# Antibody changes at the surface of a DUF1902 protein

The target is a DUF1902 domain-containing protein from Betaproteobacteria, and the binder is an antibody Fv.

Target sequence: MNRYCIWFLTPDDEVLRRAEVALDNTIHCHAVLEEIESQLAIDCGLSSVVIMEWKRFEEPAPSPFA

Starting design: VH: EVQLVQSGAEVKKPGESLKISCKGSGYTFTDYFIGWVRQMPGKGLEWMGYIEPKRDFKRYSEKFKVQVTISADKSISTAYLQWSSLKASDTAMYYCARSSEESGSRTNLDVWGQGTLVTVSS VL: DIVMTQTPLSLSVTPGQPASISCRSSQSLDEEGQPMSLHWYLQKPGQSPQLLIYEVSNRASGVPDRFSGSGSGTDFTLKISRVEAEDVGVYYCMQTLNMLPTFGQGTKVEIK

The target site spans strands bearing W7, L9, R18 and V50 to K55, a helical stretch with H30, E34 and E37, and nearby loops. Numbering runs sequentially along each chain, without an antibody scheme. All structures and binding outcomes here are computed predictions, not measurements. Each mutant is built on and compared with the template, the best design so far.

## CDR-H2 and CDR-L3

Problem: What does VH R55P/R59Y do to the starting design?

Solution: Predicted affinity falls sharply. In CDR-H2, VH R55 forms a salt bridge with target E37 and a hydrogen bond to the target V49 backbone, while VH R59 pairs with target E14. The mutant cannot be placed reliably. Losing both charges may be responsible, as may proline's constraint on the loop.

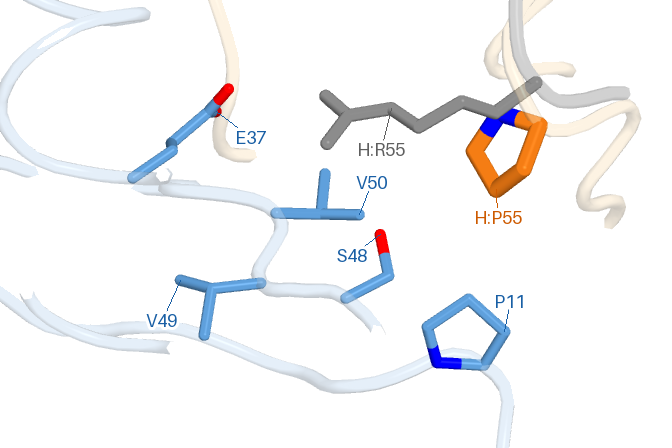
VH R55P laid onto the template's pose near target E37, V49 and V50, with the old side chain gray, the new one orange and target residues blue. Each close-up shows one of several predicted models, with close polar atoms joined by dashes; only those that persist from model to model count as bonds in the text.

Problem: How does VL M99A, in CDR-L3, fare?

Solution: It is predicted to destabilize the complex greatly. The methionine rests against target M52 and E53, and with alanine no dependable binding arrangement emerges. This template appears to rely on the longer side chain's packing.

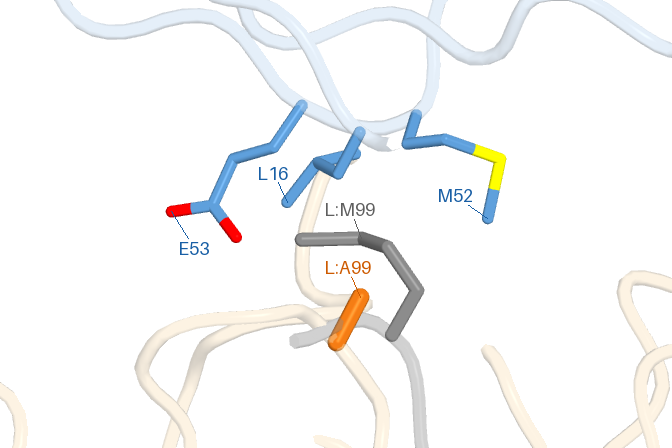
VL M99A beside target L16, M52 and E53.

## The strands and their adjoining loops

Problem: What follows from VH S105N, in CDR-H3?

Solution: Predicted affinity rises, and this mutant becomes the template. Serine only grazes target M52, E53 and W54, whereas asparagine lies against target E53 and hydrogen-bonds to it. The longer amide probably brings a donor within reach of the acid.

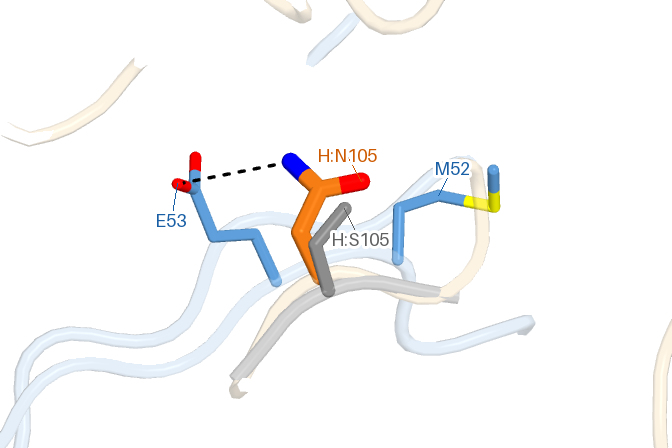
VH S105N with target M52 and E53.

Problem: What happens when VH F57M accompanies VL N98I?

Solution: The pair is predicted to be very damaging, and its position on the target is uncertain. VH F57 covers a hydrophobic patch of target L9, P11 and V50, while VL N98 hardly reaches target L16. Trading the flat ring for a flexible chain seems the likelier cause, though neither change is tested alone.

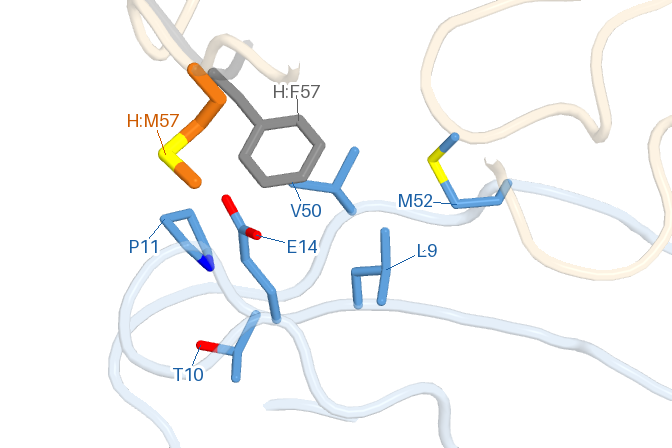
VH F57M overlaid on the template's pose, near target L9, P11 and V50.

Problem: How does CDR-H3 respond to VH N105R/R106Y?

Solution: These changes are predicted to diminish binding severely. In the template, VH N105 bonds to target E53. VH R106 forms a salt bridge with target E37, hydrogen-bonds to the backbones of target I51 and M52, and leans on target M52 and W54. The mutant has no trustworthy pose, but tyrosine lacks the charge that presumably helps arginine span helix and strand.

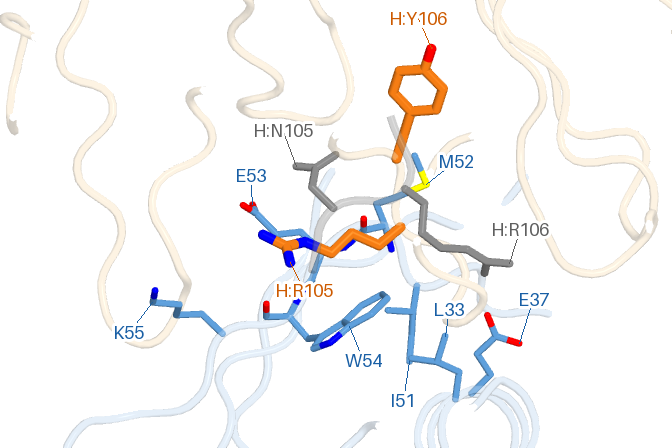
VH N105R/R106Y laid onto the template's pose, with target E37 and I51 to K55.

Problem: What is the effect of VL E55F, in CDR-L2?

Solution: It is predicted to be tolerated, with no clear gain, so the template keeps glutamate. A salt bridge to target K55 gives way to ring contacts with target E53 and K55. The new packing may roughly repay the lost charge pair.

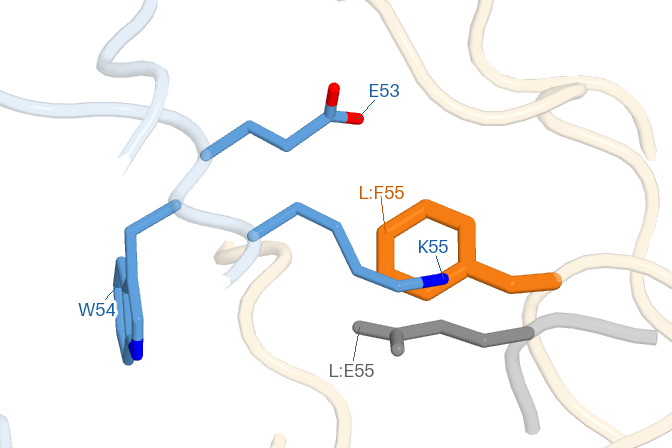
VL E55F next to target E53, W54 and K55.

Problem: What does VH S103W do in CDR-H3?

Solution: Predicted affinity falls. Serine lightly brushes target W54, and tryptophan, for all its size, finds no lasting partner on the target. So small a difference in contacts does not explain the decline.

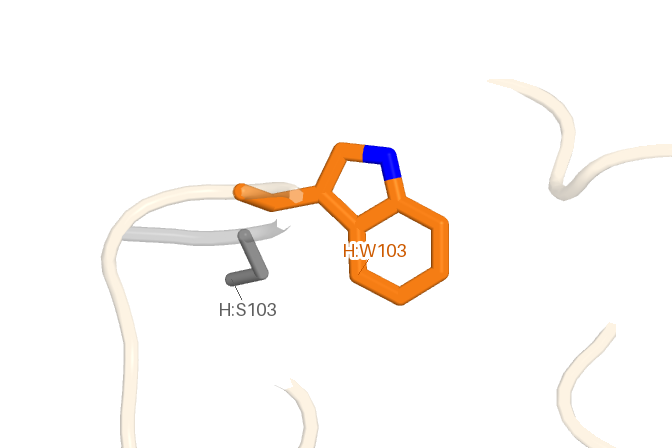
VH S103W, with no target residue near enough to draw.

Problem: How does VL M99R compare with the template?

Solution: It is predicted to destabilize the complex markedly. Methionine's packing against target M52 and E53 is replaced by glancing contact with target L16 and M52. A charged tip probably suits these nonpolar neighbours poorly, and no salt bridge to target E53 appears.

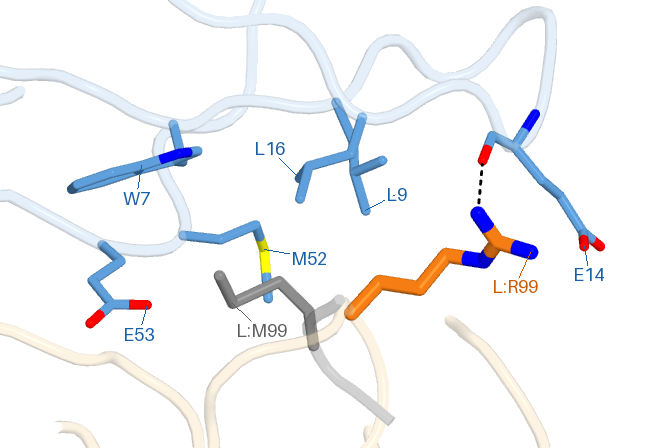
VL M99R among target W7, L16, M52 and E53.

Problem: What comes of VH E52Y/N108V?

Solution: Together they are predicted to boost binding, and both enter the template. In CDR-H2, VH E52 scarcely meets target V50, while tyrosine settles against it. VH position 108 makes no persistent target contact before or after. An aromatic ring plausibly suits valine better than an acid does, although an indirect contribution from VH V108 cannot be excluded.

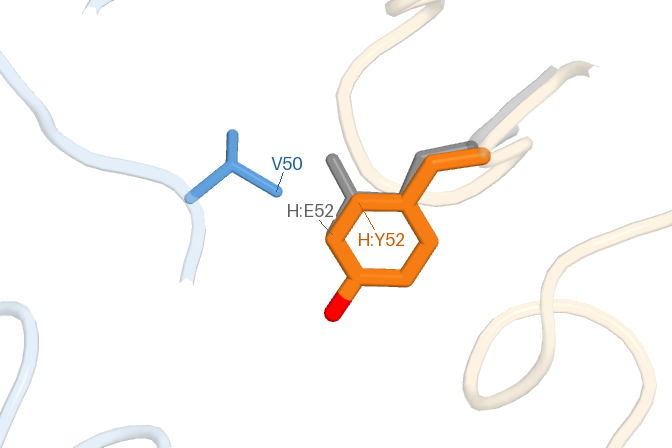
VH E52Y beside target V50.

## The helix and the neighbouring strands

Problem: Where does VH Y32Q with VL M99I leave the design?

Solution: Predicted affinity is about unchanged, and the template stands. VH Q32 loses the tyrosine's contact with target H30, but VH Y52 and K54 gain hydrogen bonds to that histidine. VL I99 keeps methionine's contacts with target L16 and M52 while giving up target W7 and E53, and VH R59 leaves target L9. Gains and losses may cancel.

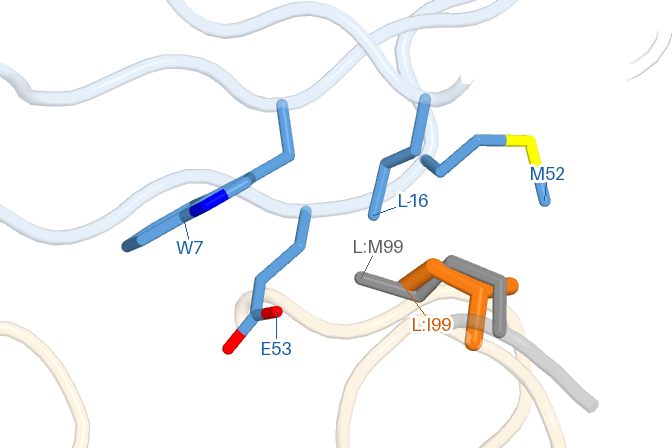
VL M99I with target W7, L16, M52 and E53.

Problem: What is the outcome of VH D31K/R106P?

Solution: The mutant is predicted to be highly damaging, with no reliable placement. VH D31 contacts target H30 and sits near the like-charged target E34, so lysine there could ease repulsion. Proline at VH 106, however, removes both the charge that pairs with target E37 and the backbone NH available for pairing with target M52. That is the more plausible cause, though the changes are not separated.

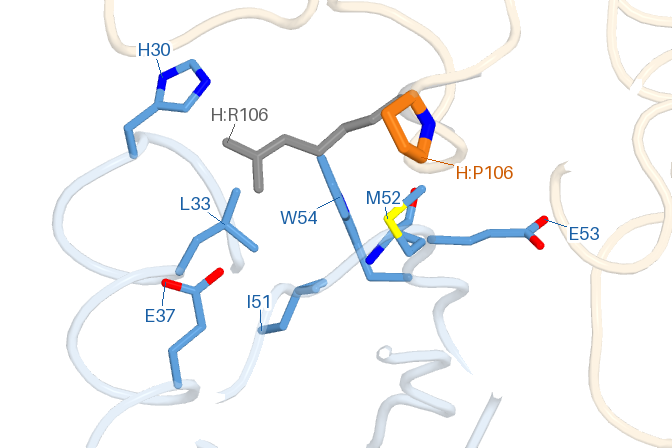
VH R106P superimposed on the template's pose, near target E37, I51, M52 and W54.

## Around target R18 and V50

Problem: What does VL E32D do in CDR-L1?

Solution: The change is predicted to be neutral and is not carried forward. Aspartate preserves the salt bridge with target R18 but no longer rests on target W7. The extra length of glutamate thus seems to matter little.

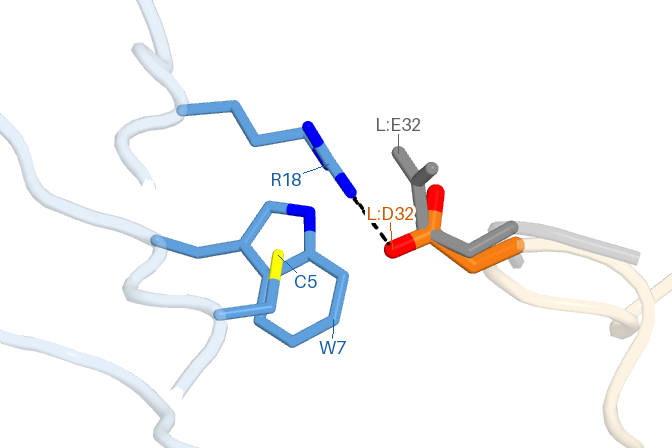
VL E32D near target C5, W7 and R18.

Problem: How do VH F33W and VL E55W fare together?

Solution: They are predicted to diminish binding. VH W33 meets target V50 and M52 as phenylalanine does, while VL W55 exchanges the salt bridge to target K55 for packing against target E53 and K55. Elsewhere, VH E101 gains contact with target H30 and VL P35 with target K55, but VL E31 loses target W7. The larger rings may shift the fit unfavourably; neither can be singled out.

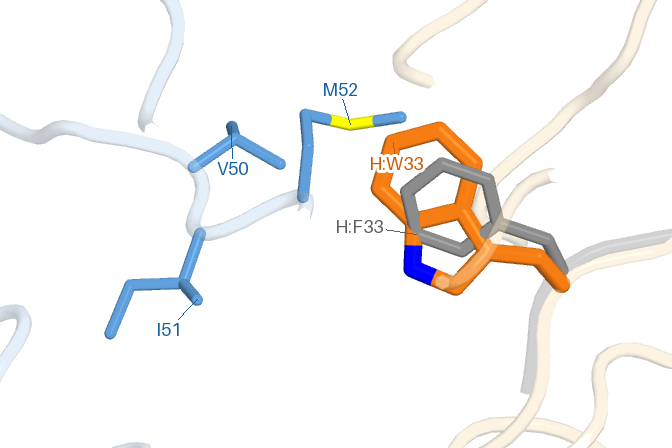
VH F33W with target V50, I51 and M52.

Problem: What results from combining VH R55K with VL M99A?

Solution: The combination is predicted to be advantageous and becomes the template. VH K55 retains arginine's salt bridge to target E37 and its hydrogen bond to the target V49 backbone. VL A99 merely skims target L9, L16 and M52, and VH R59 loses contact with target L9. These contacts do not account for the gain. Since VL M99A alone is predicted to be very damaging in the starting design, its effect apparently depends on VH K55, the intervening changes, or both.

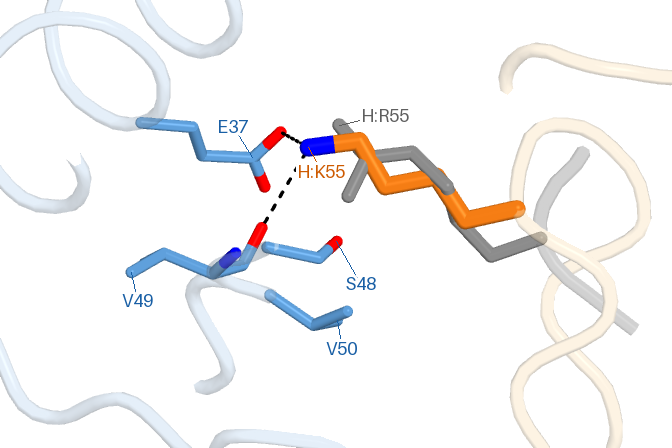
VH R55K near target E37, S48, V49 and V50.

Problem: What difference does VH F57Y make?

Solution: Predicted affinity falls, so phenylalanine stays. Both rings cover target L9, P11 and V50. VH R59 gains contacts with target L9 and the target E14 backbone, and VL P35 replaces VL E31 against target W7. The contacts offer no clear explanation, though a hydroxyl may be costly beside this nonpolar patch.

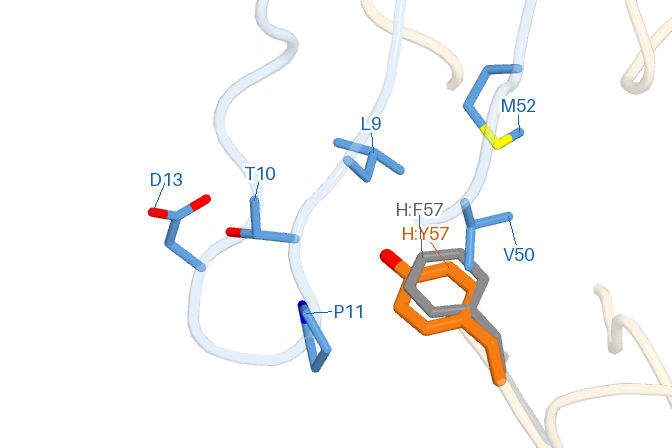
VH F57Y beside target L9, P11 and V50.

## The whole interface

The best design carries VH E52Y/R55K/S105N/N108V and VL M99A, and its predicted affinity is far above that of the start.

Final design: VH: EVQLVQSGAEVKKPGESLKISCKGSGYTFTDYFIGWVRQMPGKGLEWMGYIYPKKDFKRYSEKFKVQVTISADKSISTAYLQWSSLKASDTAMYYCARSSEESGNRTVLDVWGQGTLVTVSS VL: DIVMTQTPLSLSVTPGQPASISCRSSQSLDEEGQPMSLHWYLQKPGQSPQLLIYEVSNRASGVPDRFSGSGSGTDFTLKISRVEAEDVGVYYCMQTLNALPTFGQGTKVEIK

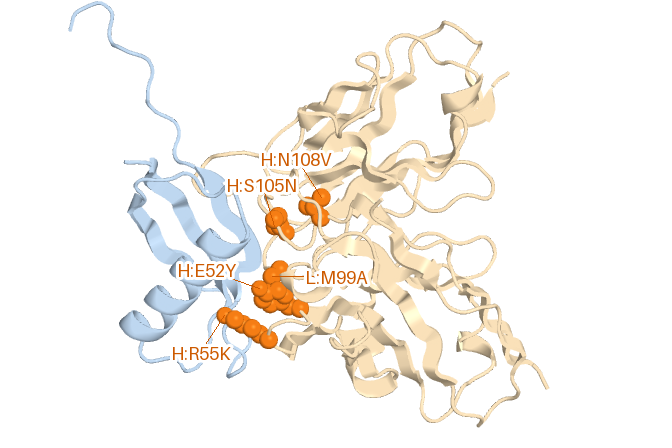
The final complex, with the target pale blue, the binder pale orange and side chains that differ from the start as orange spheres.

The predictions favor a binder whose CDR-H3 pairs with the target strand from I51 to W54. VH G104 and R106 supply backbone bonds, the arginine also reaches target E37, and an amide at VH 105 engages target E53. Aromatic rings at VH 33, 50, 52 and 57 cover the hydrophobic surface of target L9, P11, V50 and M52, with phenylalanine preferred at VH 57.

Around this core, the favored design matches charges: VH K54 with target E34, VH K55 with target E37, framework VH K65 with target E14, and either acid at VL 32 with target R18. VH D31 and Y32 meet target H30, and VL M36 lies against target E53 and K55.

The predictions argue against tyrosine at VH 57, tryptophan at VH 103, arginine at VL 99 and paired tryptophans at VH 33 and VL 55. Mutants that remove the positive charge at VH 55 or 106 also fare badly, though each carries a second change. Alanine at VL 99 appears in both a much poorer mutant and the best design, so it needs judging in the template that will carry it.